User: The target is the ribbon-helix-helix protein, CopG family, from Enterobacterales.

Target sequence: MSKNRQMNIRLSDADYEKIQSIASKTNRTVSELLRDHINKIAVKDSEPERIRNINLNRINANLNMIAKWVNTHKELADSLKVIELLINIERQVKEL

Starting minibinder sequence: SATEDFLDELKSFDDEEISKFSEEQVAAFIELIIGLSIVVELIKKGYDSIADRILSLLLKGAKDAFPNNPKIVKHVKAIENQ

In silico complex, binder last:
Amino acid sequence: MSKNRQMNIRLSDADYEKIQSIASKTNRTVSELLRDHINKIAVKDSEPERIRNINLNRINANLNMIAKWVNTHKELADSLKVIELLINIERQVKEL
Amino acid sequence: SATEDFLDELKSFDDEEISKFSEEQVAAFIELIIGLSIVVELIKKGYDSIADRILSLLLKGAKDAFPNNPKIVKHVKAIENQ
């Protein structure tokens, strides 16, 4: 079946250079790239992914604090802080 | 898994064994139980990289706090030799 529909798209200079670079690297026209990717265009449900990324960031921050405390302090008060941070991580892991 | 076996061993310690721990060792023991539970759950959810990072910190803590406890040393070695 022939290709008989046309559409026009305006691009920023940055987007234009990006798509032209990809086309050159792959030895494809811009039209071929767009047609190849049409079936990959989907509306993603980003809310679960966003929540997961927030929790992963919080887990990493708590781990960084634990590593810092382990390397610099070994008093009982430091151990209680590590326990607190681990409890926070446990809560955040349950939300993953 | 070796991590689950370690956690089960820690949960099997009786009151007499725990009564011999210093305050610092009690804190480290609690850290191990909570931390290994987190590692097990992260592995189940497919977050192996984060789980491995936590596990490395826990094993270092176990060696520092319990260098002469044969039950704990056995499990630390089993995990490190995987």
């Amino acid at each position: 079946m022939s290709k008989n529909r046309q559409m026009n798209i305006r691009l920023s200079d940055a987007d234009y250079e990006k798509i032209q670079s990809i086309a050159s690297k792959t030895n494809r026209t811009v039209s071929e790239l767009l047609r190849d990717h049409i079936n990959k265009i989907a509306v993603k449900d980003s809310e679960p992914e966003r929540i997961r990324n927030i929790n992963l960031n919080r887990i990493n921050a708590n781990l960084n604090m634990i590593a810092k405390w382990v390397n610099t302090h070994k008093e009982l008060a430091d151990s209680l802080k590590v326990i607190e941070l681990l409890i926070n991580i446990e809560r955040q892991v349950k939300e993953l | 898994s070796a991590t689950e076996d370690f956690l089960d061993e820690l949960k099997s310690f009786d009151d007499e064994e725990i009564s011999k721990f210093s305050e610092e060792q009690v804190a480290a023991f609690i850290e191990l139980i909570i931390g290994l539970s987190i590692v097990v759950e992260l592995i189940k959810k497919g977050y192996d990289s984060i789980a491995d990072r936590i596990l490395s910190l826990l094993l270092k803590g176990a060696k520092d706090a319990f260098p002469n406890n044969p039950k704990i040393v056995k499990h630390v070695k089993a995990i490190e030799n995987q």

Advisor: All structures and binding outcomes here are computed, not measured.

User: What happens with I to R at position 38 and I to G at position 50 of the binder?

Advisor: This mutant is predicted to destabilize the complex greatly, so the starting design remains the baseline. Binder I38, in helix 3, rests against target L86, I89 and E90, while I50, in helix 4, only grazes the target. No reliable pose emerges for the mutant. Arginine may bring charge into a largely nonpolar patch, and glycine may loosen its helix.

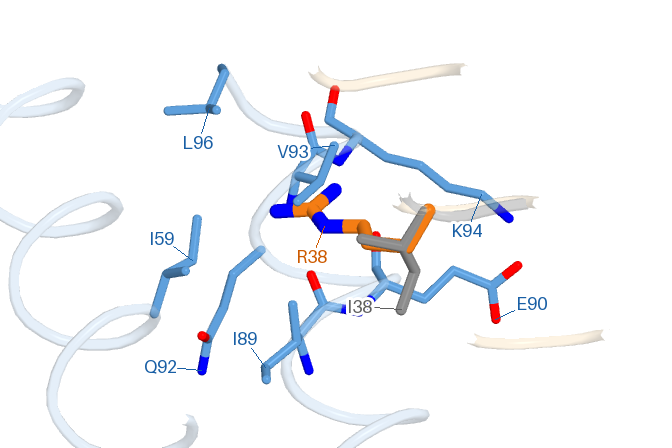
I to R at position 38, overlaid on the baseline pose, with the old side chain gray, the new one orange and target residues, including I89, E90 and V93, blue. In every panel, a dashed line is a polar contact in that particular model; the description keeps to bonds found in a majority of the models.

User: What about E to R at position 23 and L to Q at position 57?

Advisor: The pair is predicted to destabilize the complex and is dropped. Binder E23, in helix 3, touches target L76, and binder L57, in helix 4, brushes target I66 and A67. The mutant cannot be placed with confidence, so contacts cannot show whether charge reversal or added polarity is responsible.

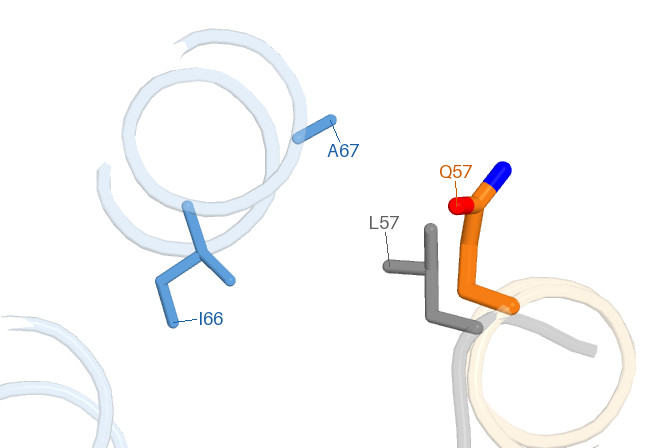
L to Q at position 57, near target I66 and A67.

User: And Y to Q at position 47 with R to Y at position 53?

Advisor: Strong destabilization is predicted, and the baseline stays. The binder's loop residue Y47 lies against target L56 and L96; its R53, in helix 4, touches target L63 and hydrogen-bonds to N64. The mutant's pose is uncertain, but polar glutamine may cover the two leucines poorly.

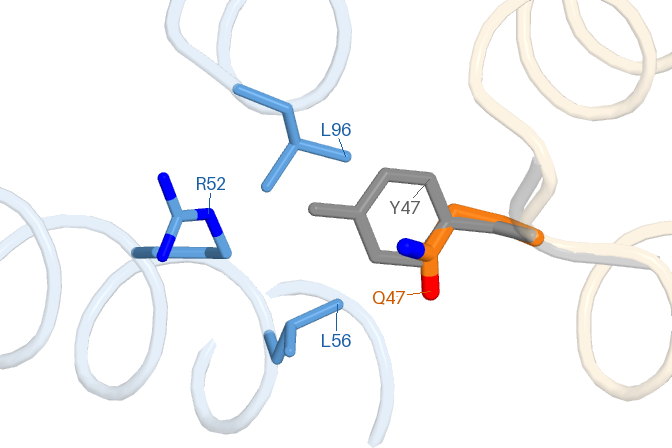
Y to Q at position 47, overlaid on the baseline pose near target R52, L56 and L96.

User: How do E to V at position 41 and K to M at position 45 fare?

Advisor: They are predicted to destabilize the complex severely and are not kept. In binder helix 3, E41 leans on target V93, and K45 hydrogen-bonds to the backbone of target V93, K94 and L96. Methionine's side chain cannot donate those bonds, a plausible cost, though there is no dependable pose to check.

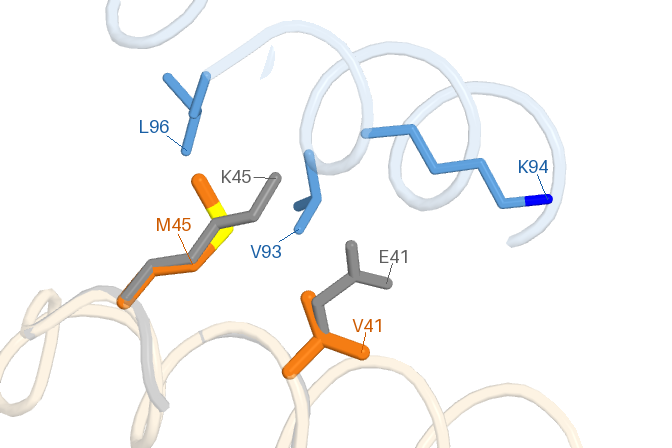
E to V at position 41 and K to M at position 45, overlaid on the baseline pose near target V93, K94 and L96.

User: What about E to M at position 31 and I to L at position 54?

Advisor: This mutant is predicted to stabilize the complex and becomes the baseline. In binder helix 3, M31 keeps glutamate's contacts with target V82, I83 and L86 and adds W69 and S79. An uncharged, flexible chain probably suits this greasy patch, although the replacements are not assessed separately. In helix 4, L54 meets target L63 as isoleucine does, and binder K60 now reaches target V70.

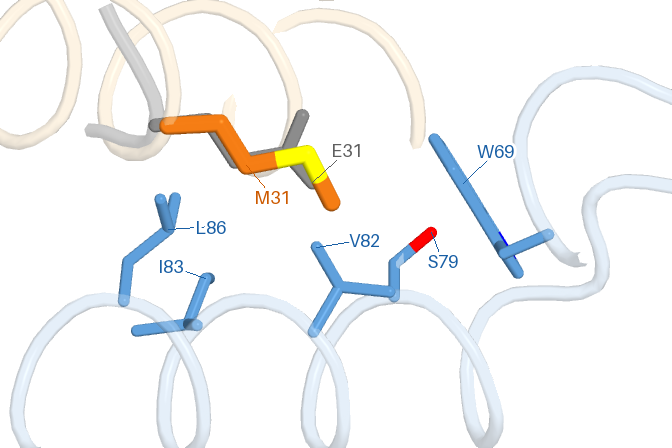
E to M at position 31, among target W69, S79, V82, I83 and L86.

User: And L to Y at position 42 with R to H at position 53?

Advisor: The prediction is a heavily destabilized complex, so neither is kept. Binder L42, in helix 3, sits against target V93, where tyrosine may be too bulky. Histidine may also lose arginine's bond to target N64. Without a trustworthy pose, both ideas remain conjecture.

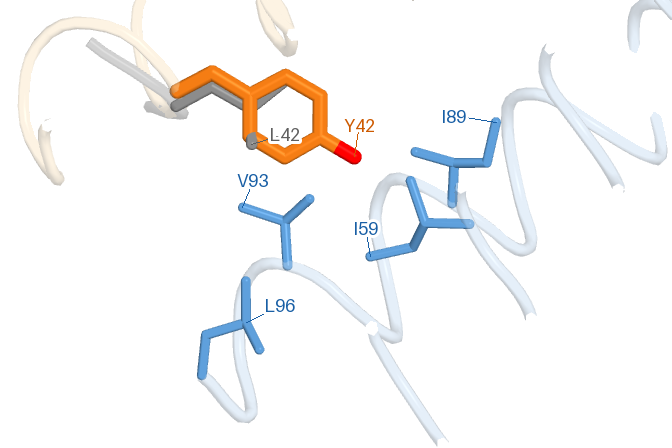
L to Y at position 42, near target I59, I89, V93 and L96.

User: What do K to I at position 60 and A to F at position 65 do?

Advisor: Together they are predicted to stabilize the complex, and both helix 4 replacements join the baseline. Binder I60 retains lysine's contact with target V70, offering a nonpolar partner. Binder A65 has no consistent contact, whereas F65 reaches target W69 and K74, plausibly burying more surface with its ring.

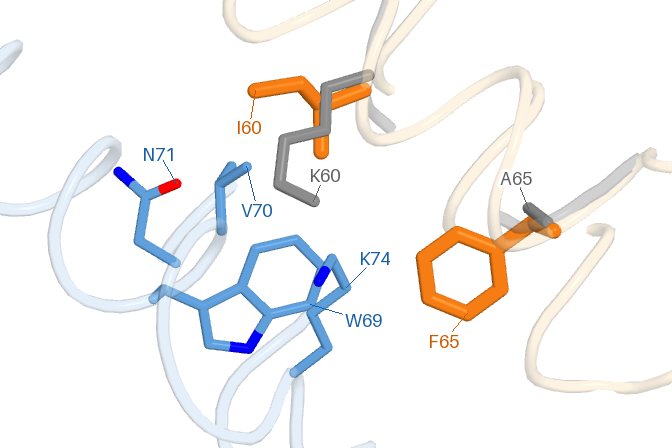
K to I at position 60 and A to F at position 65, near target W69, V70 and K74.

User: How about G to V at position 61 and D to H at position 64?

Advisor: A stabilized complex is predicted, making this mutant the baseline. In binder helix 4, V61 lightly touches target W69 and V70, where glycine has no lasting contact. Binder H64 stays against target K74 but gives up aspartate's salt bridge, and binder E24 eases away from target L76. These contacts hardly explain the gain; replacing glycine may steady the helix.

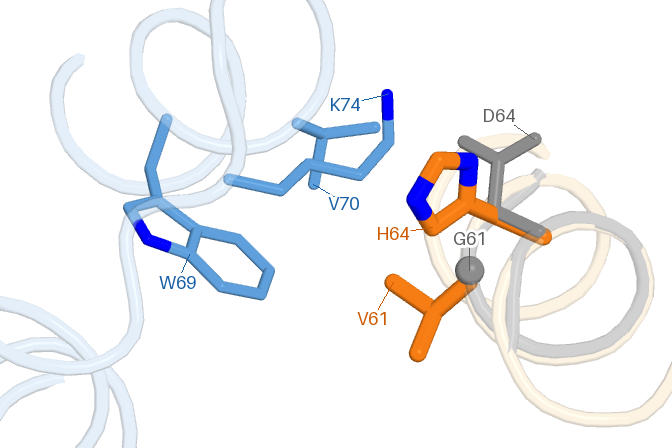
G to V at position 61 and D to H at position 64, near target W69, V70 and K74.

User: And Y to D at position 47 with F to K at position 65?

Advisor: They are predicted to destabilize the complex, so the baseline holds. Binder D47 trades contact with target L56 and L96 for a salt bridge to R52. Binder K65 hydrogen-bonds to the backbone of target K74 but loses W69, and binder K45 loses its backbone bonds. The new polar contacts apparently do not repay those losses.

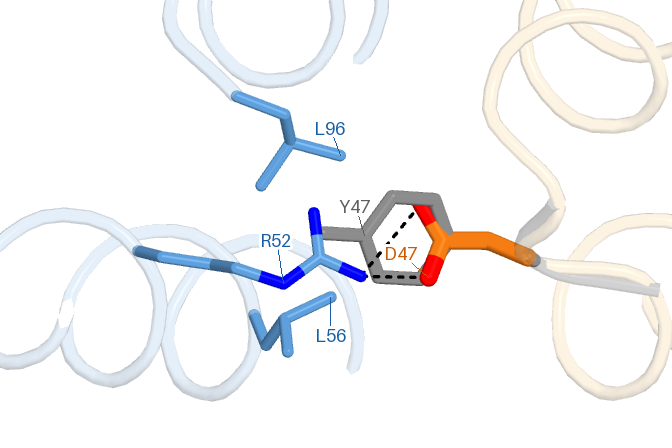
Y to D at position 47, near target R52, L56 and L96.

User: What follows from M to V at position 31 and H to V at position 64?

Advisor: Destabilization is predicted, and both are set aside. Binder V31 still meets target V82, I83 and L86 but falls short of W69 and S79, while binder V64 keeps contact with target K74. Shorter reach may be the cost, along with valine's modest tendency to form helices.

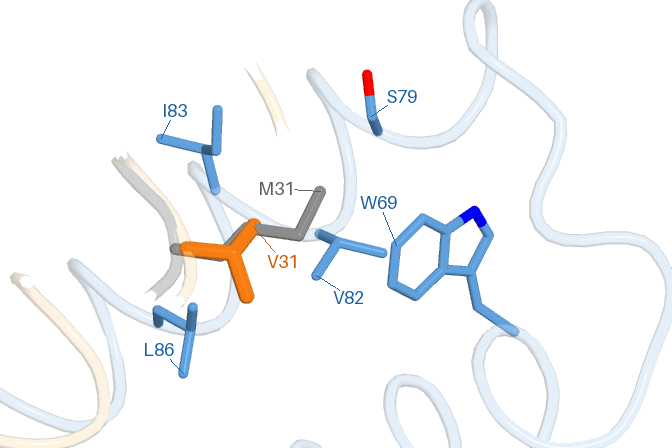
M to V at position 31, among target W69, S79, V82, I83 and L86.

User: What about M to I at position 31 and R to K at position 53?

Advisor: Predicted stability is about the same, so the baseline stays. Binder I31 loses target S79 but, unlike valine, retains W69, hinting that the tryptophan contact matters. Binder K53 preserves the hydrogen bond to target N64 without resting on L63.

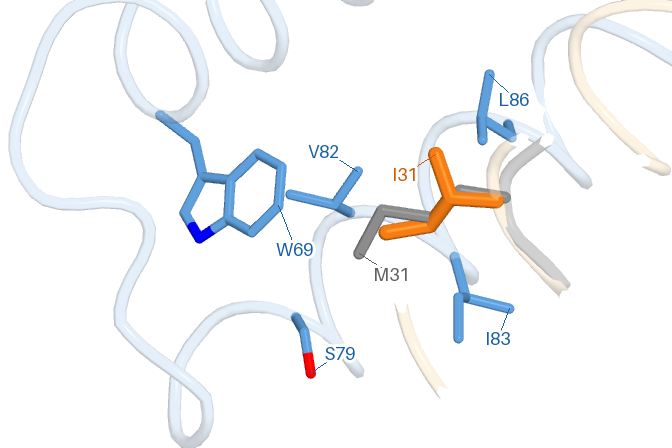
M to I at position 31, among target W69, S79, V82, I83 and L86.

User: And E to A at position 24 with I to A at position 38?

Advisor: These helix 3 replacements leave predicted stability essentially unchanged and are not adopted. Either residue at 24 only skims target L76. Binder A38 gives up isoleucine's close fit against target L86, I89 and E90, but binder I34 gains target I87 and E90, perhaps compensating.

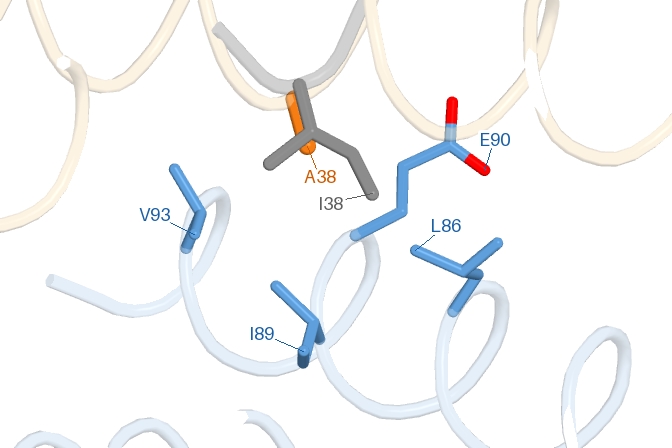
I to A at position 38, near target L86, I89, E90 and V93.

User: How do I to V at position 50 and L to H at position 57 fare?

Advisor: They are predicted neither to stabilize nor to destabilize the complex, and the baseline stands. Binder V50, like isoleucine, only grazes target I59, N60 and L63. Binder H57 keeps the contacts that leucine now makes with target A67 and V70, which may explain the tolerance.

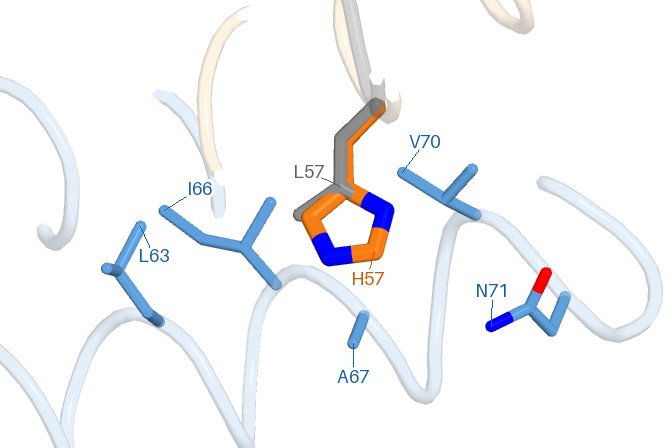
L to H at position 57, near target L63, A67 and V70.

User: What about I to F at position 50 and R to T at position 53?

Advisor: No clear change in stability is predicted, so neither carries forward. Binder F50 turns glancing contacts with target L56, I59, N60 and L63 into close ones, while binder T53 loses arginine's hold on target L63 and N64. The effects may cancel, or both may be small.

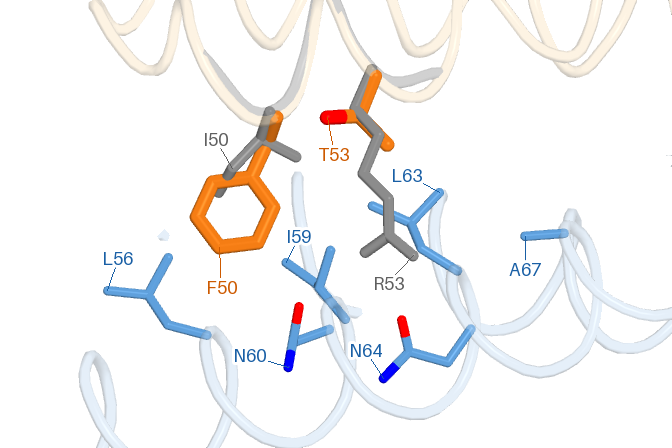
I to F at position 50 and R to T at position 53, near target L56, I59, N60, L63 and N64.

User: And K to H at position 45 with L to W at position 57?

Advisor: This mutant is predicted to destabilize the complex and is discarded. Binder W57 adds target L63 to its contacts with A67 and V70. However, binder H45 loses lysine's bonds to the backbone of target V93 and K94, merely brushing L96, and binder E41 slips off target V93. The lost bonds are a plausible cause, though tryptophan could contribute.

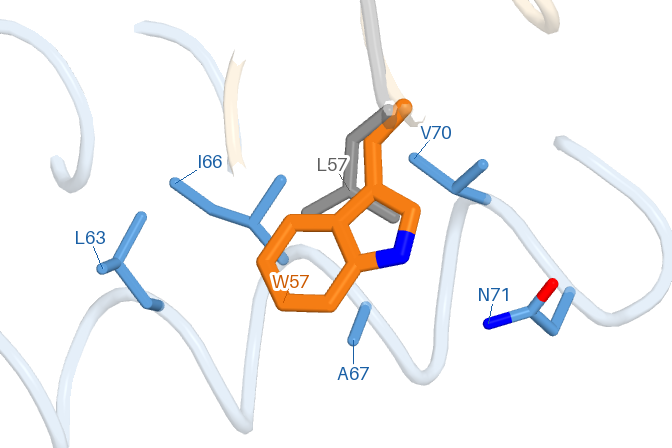
L to W at position 57, near target L63, A67 and V70.

User: What do E to Q at position 41 and L to A at position 54 do?

Advisor: The complex is predicted to be about as stable as the baseline, which is retained. Binder Q41 has a lighter touch on target V93, as does binder A54 on target L63, suggesting that neither close contact is essential.

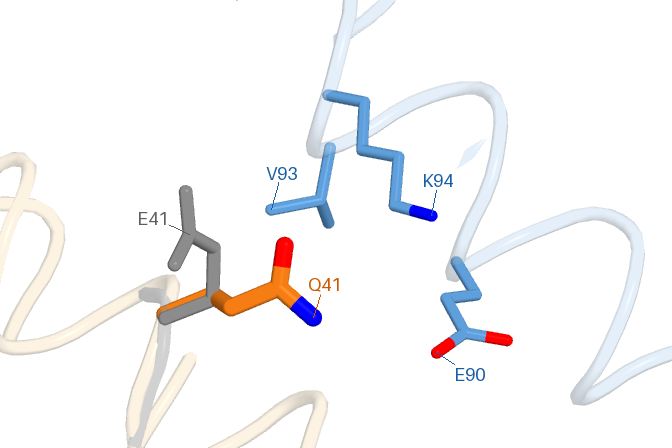
E to Q at position 41, near target E90, V93 and K94.

User: How about Y to V at position 47 and R to Q at position 53?

Advisor: Predicted stability stays level, and the baseline is kept. Binder V47 holds target L56 but loses L96; binder Q53 holds target L63 but loses the N64 bond. Closer contacts from binder I50, L57 and V61 to target I59, L63 and V70, respectively, may make up the difference.

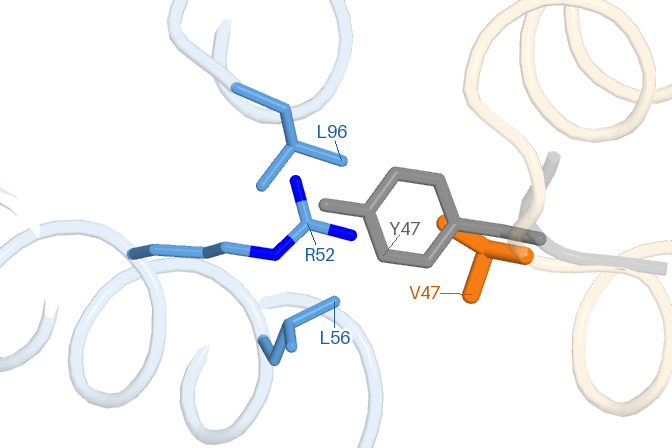
Y to V at position 47, near target R52, L56 and L96.

User: Which design comes out best, and what does this target want?

Advisor: The best carries M31, L54, I60, V61, H64 and F65, which together are predicted to stabilize the complex greatly relative to the start.

Its sequence: SATEDFLDELKSFDDEEISKFSEEQVAAFIMLIIGLSIVVELIKKGYDSIADRLLSLLLIVAKHFFPNNPKIVKHVKAIENQ

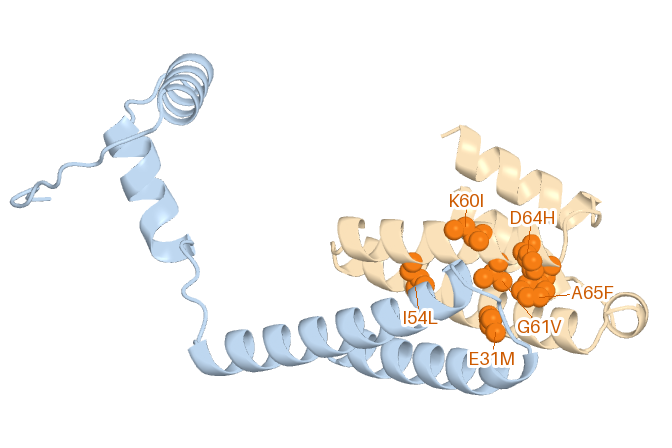
The whole final complex, with the target pale blue, the binder pale orange and side chains that differ from the start as orange spheres.

The predictions favor a largely nonpolar face on binder helices 3 and 4. Binder I30, M31, I34, I38 and L42 follow the target helix from V82 to V93, with methionine or isoleucine at 31 also reaching target W69. Binder L54, L57 and I60 cover target L63, A67 and V70, while the rings of binder H64 and F65 meet target K74 and, for F65, W69. They also favor lysine at 45, bonding to the target backbone, and tyrosine or valine at 47, against target L56.

Binder positions 41, 50, 53 and 54 tolerate some variation, and 38 accepts alanine. The predictions discourage arginine at 38, glycine at 50, tyrosine at 42, glutamine or aspartate at 47, valine at 31, lysine at 65 and replacing K45, though each warning rests on paired replacements rather than an isolated one.